# Antibody changes against a Eubacteriales sporulation protein

Target, a sporulation protein from Eubacteriales: MFLDEIKKSLKIENMEFASPVVTVFGKVGAAIEGHKGLLFFSDEEIRFKVKSRILSVSGKNLSLVETSERDAVISGIVEKVDYV

Starting Fv (heavy chain H: and light chain L:, each numbered sequentially): VH: DVQLQESGPSLVKPSQTLSLTCSVTGDSITSGLWSWIRKFPGNRLEYMGYVKIRGSTVYNPSLKSRISITRDTSKNQYYLDLNSVTTEDTATYYCANSTYHYWGQGTLVTVSA VL: DIVLTQSPATLSVTPGNSVSLSCRASQSVQEGLHWYQQKSHESPRLLIKAADVLASGIPSRFSGSGSGTDFTLSINSVETEDFGMYFCQQFFGQLFTFGGGTKLEIK

All structures here, and all reported gains, losses and neutral effects, are computational estimates rather than measurements.

## The light-chain loops and CDR-H2

Trial 1 made L:F91L in CDR-L3, and predicted affinity seemed lower than that of the reference, the best design so far and here the starting Fv. Neither could be placed reliably on the target, so no contact explains the cost of replacing the ring with leucine.

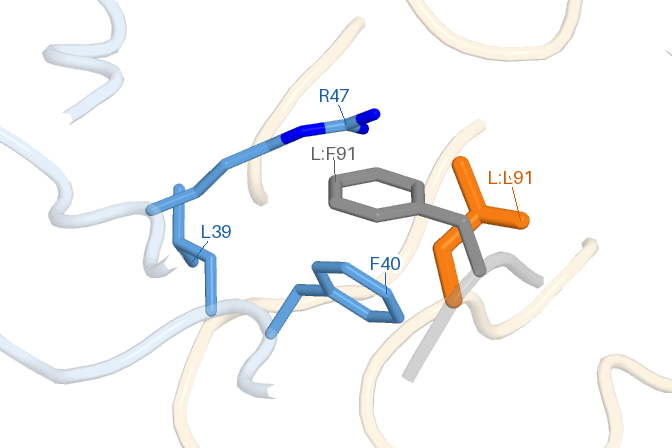
L:F91L near the target's L39, F40 and R47, with the old side chain gray, the new one orange and target residues blue. Dashes in these pictures mark polar contacts in a single prediction; the text counts only contacts that most of the models share.

In trial 2, H:I53L + L:D52E was evaluated, and the prediction was unfavorable. These were conservative changes in CDR-H2 and CDR-L2, one moving a branch point and the other lengthening an acid. The binding geometry remained too uncertain to interpret.

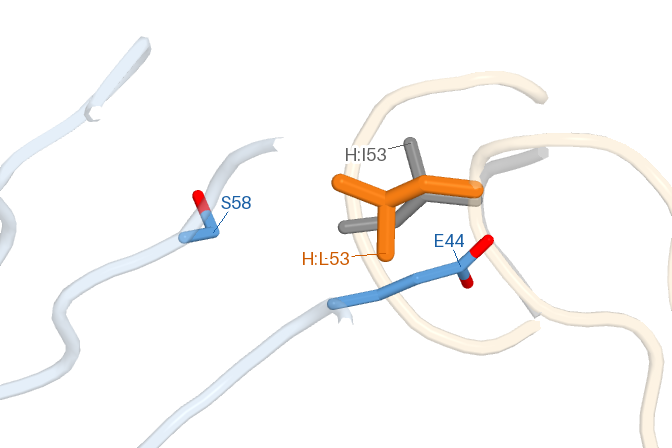
H:I53L beside the target's E44 and S58.

With L:G32A in trial 3, predicted binding went up. The Fv now had a credible pose, with the new CDR-L1 alanine resting against the target's L39. A methyl group suits a leucine neighbor, and replacing glycine may also have steadied the loop. This variant became the reference.

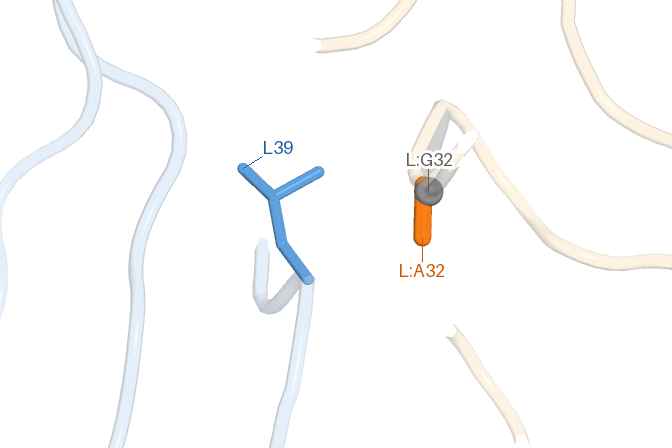
L:G32A next to the target's L39.

Trial 4 introduced H:R54L + L:G93D, and the model suggested weaker binding. In CDR-H2, H:R54 had made a backbone hydrogen bond to the target's E44 and a salt bridge to its E79. Leucine lost both, though it still lay against the target's E44 and K60 and removed a positive charge near that lysine. The CDR-L3 aspartate, like the glycine before it, only grazed the target's F40. Elsewhere, H:S31 gained a hydrogen bond to the target's K80 and L:Q94 met its F40, apparently without making up the difference.

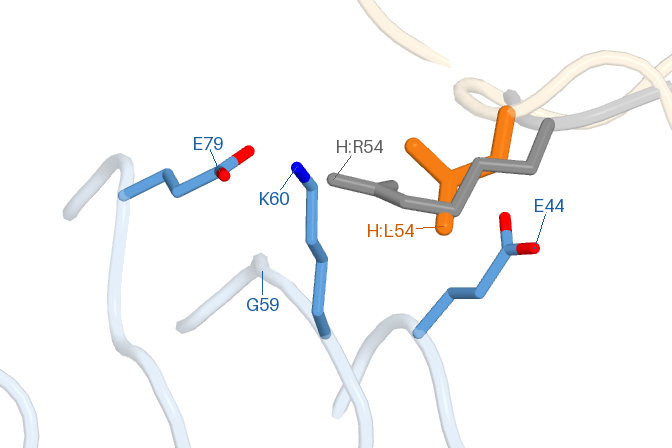
H:R54L among the target's E44, G59, K60 and E79.

The L:A32Y + L:H34W variant of trial 5 had far lower predicted affinity than the reference. L:A32 had sat against the target's L39, and L:H34 had brushed its I54. With two larger aromatics in CDR-L1, the pose was no longer reliable. Crowding is a reasonable inference, though either change could have been responsible.

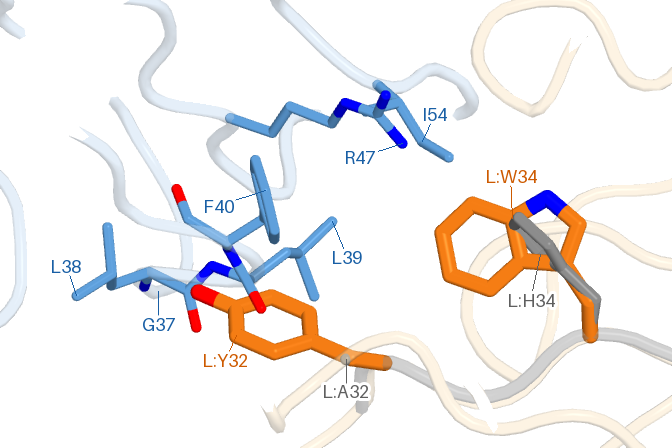
L:A32Y + L:H34W laid onto the earlier design's pose, near the target's L39, F40, R47 and I54.

## CDR-H3 and CDR-L3

Trial 6 tested H:Y100L + L:D52E + L:F92L + L:F96Y, and the computed verdict was strongly unfavorable. H:Y100 had hydrogen-bonded to the target's K80 and D82 while lying against its D82 and V84, a combined polar and nonpolar role that leucine cannot fill. L:D52 had formed a salt bridge with the target's K49. L:F96 had rested on the target's F40, whereas L:F92 only skimmed that residue and L39. The variant had no dependable pose, and the damage could not be assigned to one change.

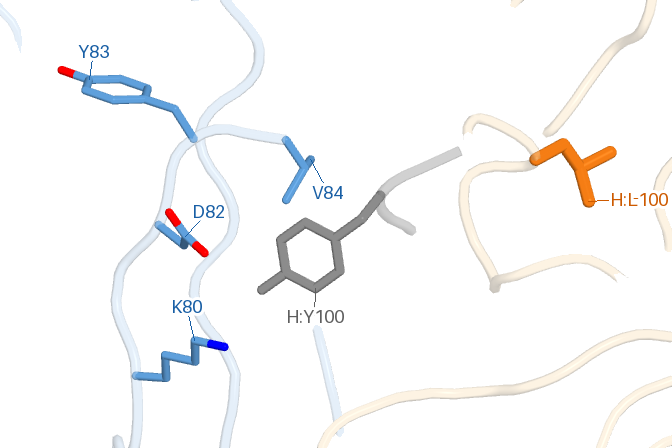
H:Y100L laid onto the earlier design's pose, beside the target's K80, D82, Y83 and V84.

With H:Y50M + H:T99W in trial 7, predicted binding fell sharply. H:Y50, in CDR-H2, had been marginal to the target's F40, but H:T99, in CDR-H3, had hydrogen-bonded to its R47 and nestled against its V84. Tryptophan removed the hydroxyl and added much bulk, which may explain why the pose became uncertain, although the methionine could have contributed.

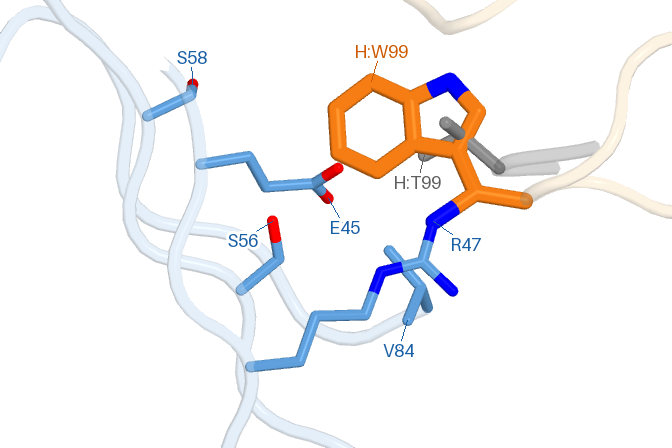
H:T99W among the target's E45, R47, S56, S58 and V84.

Trial 8 put H:S98M into CDR-H3, and the model suggested poorer binding. Serine and methionine both made only glancing contact with the target's R47, so the contacts do not explain the loss.

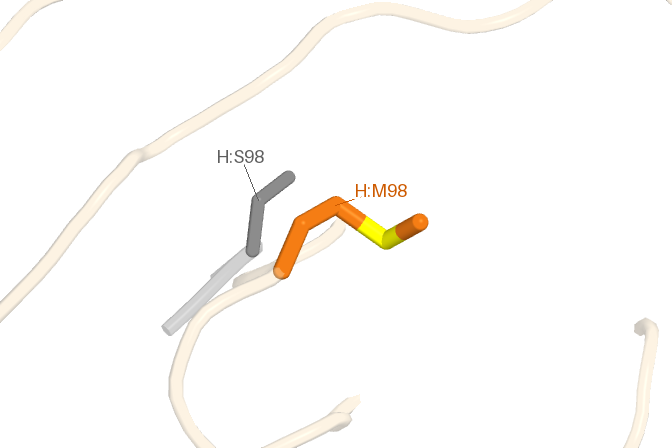
H:S98M, with no target residue close enough to be drawn.

For L:F96P in trial 9, affinity appeared far lower in the prediction, and the Fv could no longer be placed with confidence. This single change removed the ring that lay against the target's F40. That aromatic pairing probably mattered, although proline may also have distorted CDR-L3.

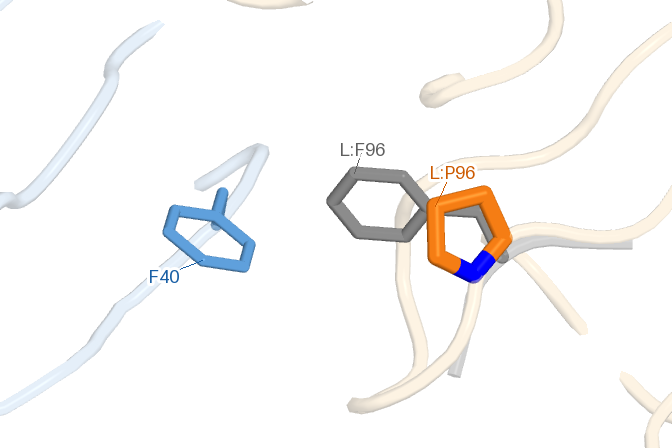
L:F96P next to the target's F40.

## The acidic loop and neighboring strands

Trial 10 combined H:L33N + H:K52R + L:Q30N + L:F92Y, and the prediction was favorable. In CDR-H2, H:R52 kept the lysine's contact with the target's E44 and added a salt bridge to its D43, a natural role for a broad guanidinium group facing adjacent acids. In CDR-L1, the shorter amide of L:N30 turned a faint contact with the target's L38 into a hydrogen bond to its backbone.

H:N33, in CDR-H1, stayed marginal to the target's E45 and R47 and no longer brushed its F40, while L:Y92 remained as peripheral as the phenylalanine. The new polar bonds offer a likely explanation, but neither was tested alone. All four changes entered the reference.

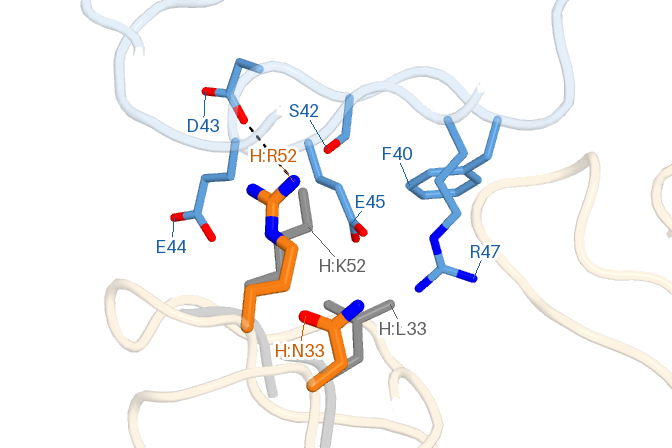
H:K52R + H:L33N near the target's F40, D43, E44, E45 and R47.

With L:K49W in trial 11, predicted binding dropped steeply. Although a framework residue, L:K49 had lain along the target's I54 and hydrogen-bonded to the backbone of its terminal V84. Tryptophan lacks that flexible reach and charged tip, and probably fitted the space poorly. No reliable pose remained.

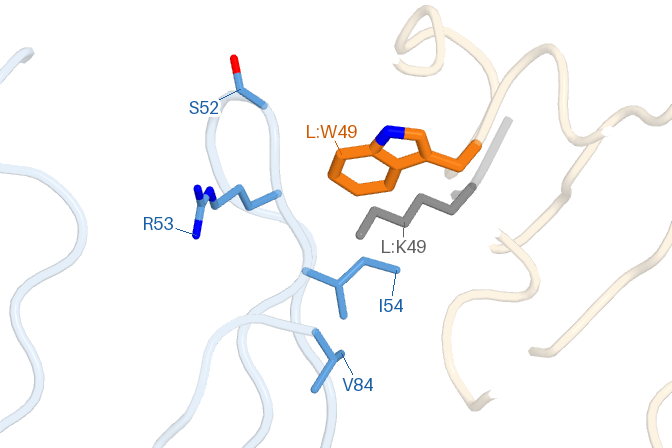
L:K49W near the target's S52, R53, I54 and V84.

Trial 12 paired H:S98M + L:Y92G, and the model suggested tighter binding. H:M98 had no persistent contact with the target, and L:G92 only skimmed its L39 and F40, as the tyrosine had. The gain appeared next door, where L:F91 settled against the target's R47.

Removing the neighboring ring may have let CDR-L3 adjust. H:S98M alone had been unfavorable on an earlier reference, which hints at a benefit from the glycine without isolating it. Both changes were carried forward.

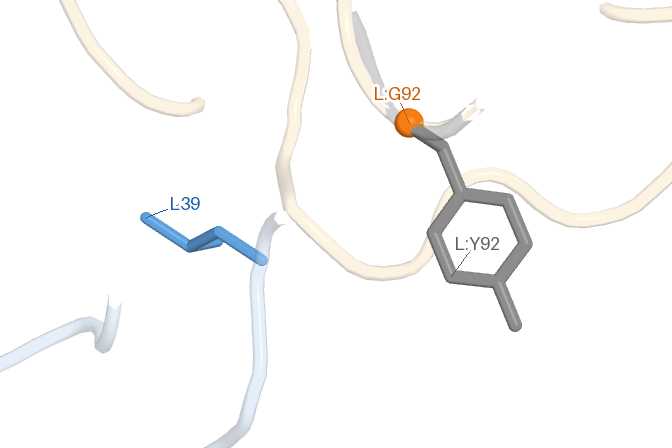
L:Y92G beside the target's L39.

The H:I29V + H:R52T + H:I53Y + L:G92F variant of trial 13 had about the same predicted affinity as the reference, which was retained. H:T52 exchanged the arginine's salt bridges to the target's D43 and E44 for a hydrogen bond to E44. H:Y53 gave up the isoleucine's contacts with that glutamate, instead lying against the target's S58 and hydrogen-bonding to its E79 and G59 backbone. H:S56 gained a hydrogen bond to the target's E44 as H:R54 lost its backbone bond there.

H:V29, in CDR-H1, stayed off the interface and L:F92 stayed peripheral, but L:F91 lost its contacts with the target's F40 and R47. Gains and losses seem to have cancelled.

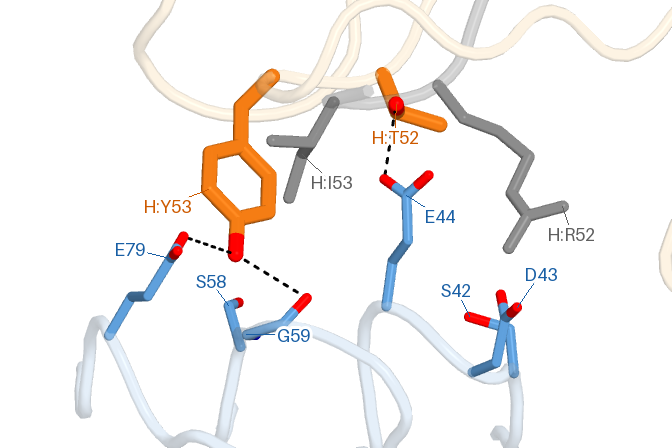
H:I53Y + H:R52T near the target's D43, E44, S58, G59 and E79.

## CDR-H3 and the light-chain face

In trial 14, H:T99Y was evaluated alone, and the computed effect was unfavorable. Tyrosine kept contact with the target's V84, reached its E45 and S56, and hydrogen-bonded to that serine, but lost the threonine's bond to its R47. Meanwhile L:Q94 came onto the target's F40 and L:F91 left it. Together with the tryptophan variant, this suggested that a small hydroxyl-bearing residue suits the position better than a far-reaching ring.

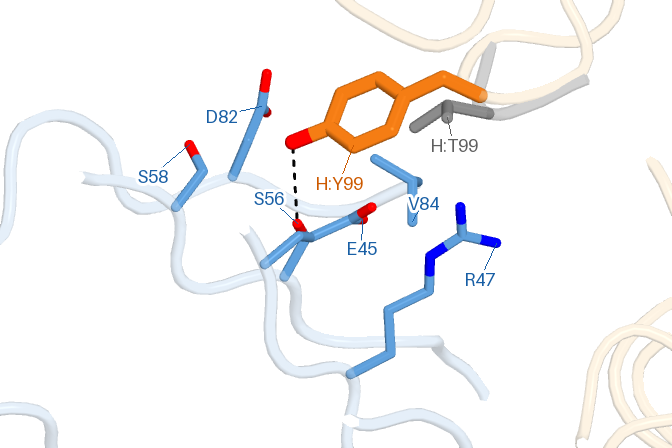
H:T99Y among the target's E45, R47, S56 and V84.

With H:I53V + L:N30R + L:K49R + L:F96S in trial 15, predicted binding was far down. H:V53 scarcely reached the target's E44, losing the backbone hydrogen bond, and H:R54 traded its own backbone bond to that glutamate for a salt bridge. L:R30 and L:R49 still touched the target's L38 and I54 respectively, but the bonds to its L38 and V84 backbones were gone, so even lysine to arginine did not preserve the geometry. L:S96 made no steady contact, and L:F91 left the target's F40 and R47. Any of these losses could have contributed.

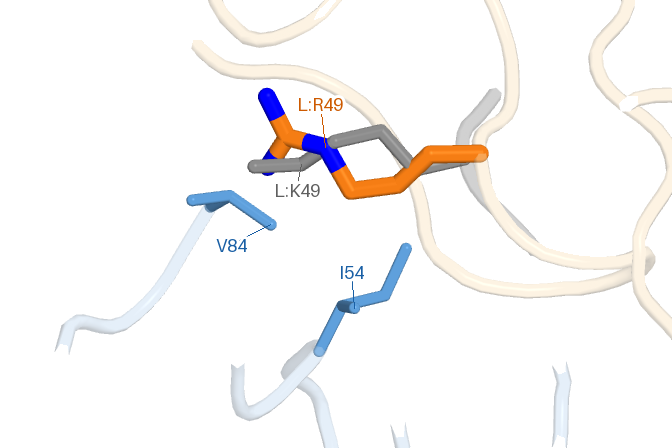
L:K49R beside the target's I54 and V84.

Trial 16 introduced H:Y100R + L:D52N + L:G92F + L:G93Y, and the model suggested much weaker binding. H:R100 formed a salt bridge with the target's D82, but placed a positive charge near its K80 and lost the tyrosine's hydrogen bonds and packing. L:N52 reduced the salt bridge with the target's K49 to a hydrogen bond. L:F92 now lay against the target's L39, while L:Y93 found no lasting partner and L:F91 again lost the target's F40 and R47. The new contacts apparently did not compensate.

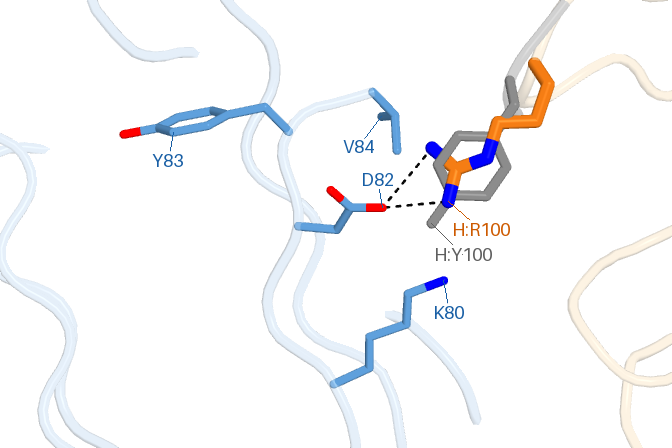
H:Y100R near the target's K80, D82, Y83 and V84.

## The assembled interface

The best design came from trial 12 and differed from the start by H:L33N + H:K52R + H:S98M + L:Q30N + L:G32A + L:F92G. It was predicted to bind far better than the starting Fv, with moderate confidence in the modelled interface.

Final sequence: VH: DVQLQESGPSLVKPSQTLSLTCSVTGDSITSGNWSWIRKFPGNRLEYMGYVRIRGSTVYNPSLKSRISITRDTSKNQYYLDLNSVTTEDTATYYCANMTYHYWGQGTLVTVSA VL: DIVLTQSPATLSVTPGNSVSLSCRASQSVNEALHWYQQKSHESPRLLIKAADVLASGIPSRFSGSGSGTDFTLSINSVETEDFGMYFCQQFGGQLFTFGGGTKLEIK

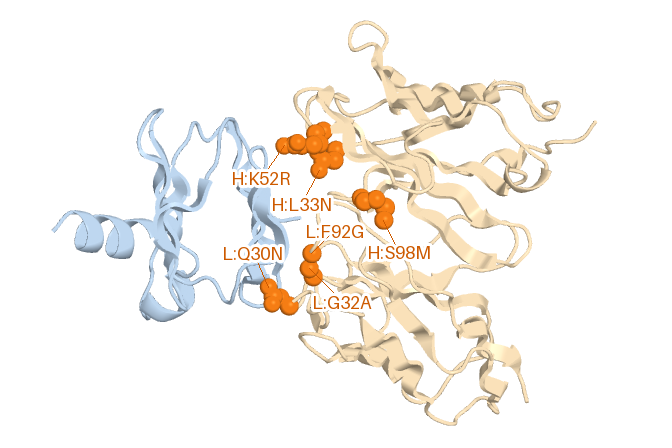
The final complex, with the target pale blue, the binder pale orange and side chains that differ from the start as orange spheres.

## What the predictions favor

At the target's L39 and F40, the predictions favored a small methyl at L:A32 and aromatic rings at L:F91 and L:F96, with L:F91 also meeting the target's R47. Glycine sufficed at L:92. Nearby, L:N30 and L:Q94 supplied amides that bonded to the target's L38 and F41 backbones.

At the target's acidic D43 and E44, the best design used the positive charge of H:R52 and backbone hydrogen bonds from H:I53 and H:R54, although a variant with H:T52 and H:Y53 did about as well. The target's K49 was matched by the acids L:E31 and L:D52, with small nonpolar L:A50 and L:V53 against its I54 and S52.

Around the target's R47, K80, D82 and V84, the predictions favored a compact hydroxyl at H:T99, a hydrogen-bonding ring at H:Y100 and a slender lysine at L:K49.

They argued against large rings at H:99 and L:49, proline at L:96 and leucine at L:91. Less certainly, since the changes came in groups, they also discouraged bulk at L:32 and L:34, leucine at H:54 and positive charge beside the target's K80.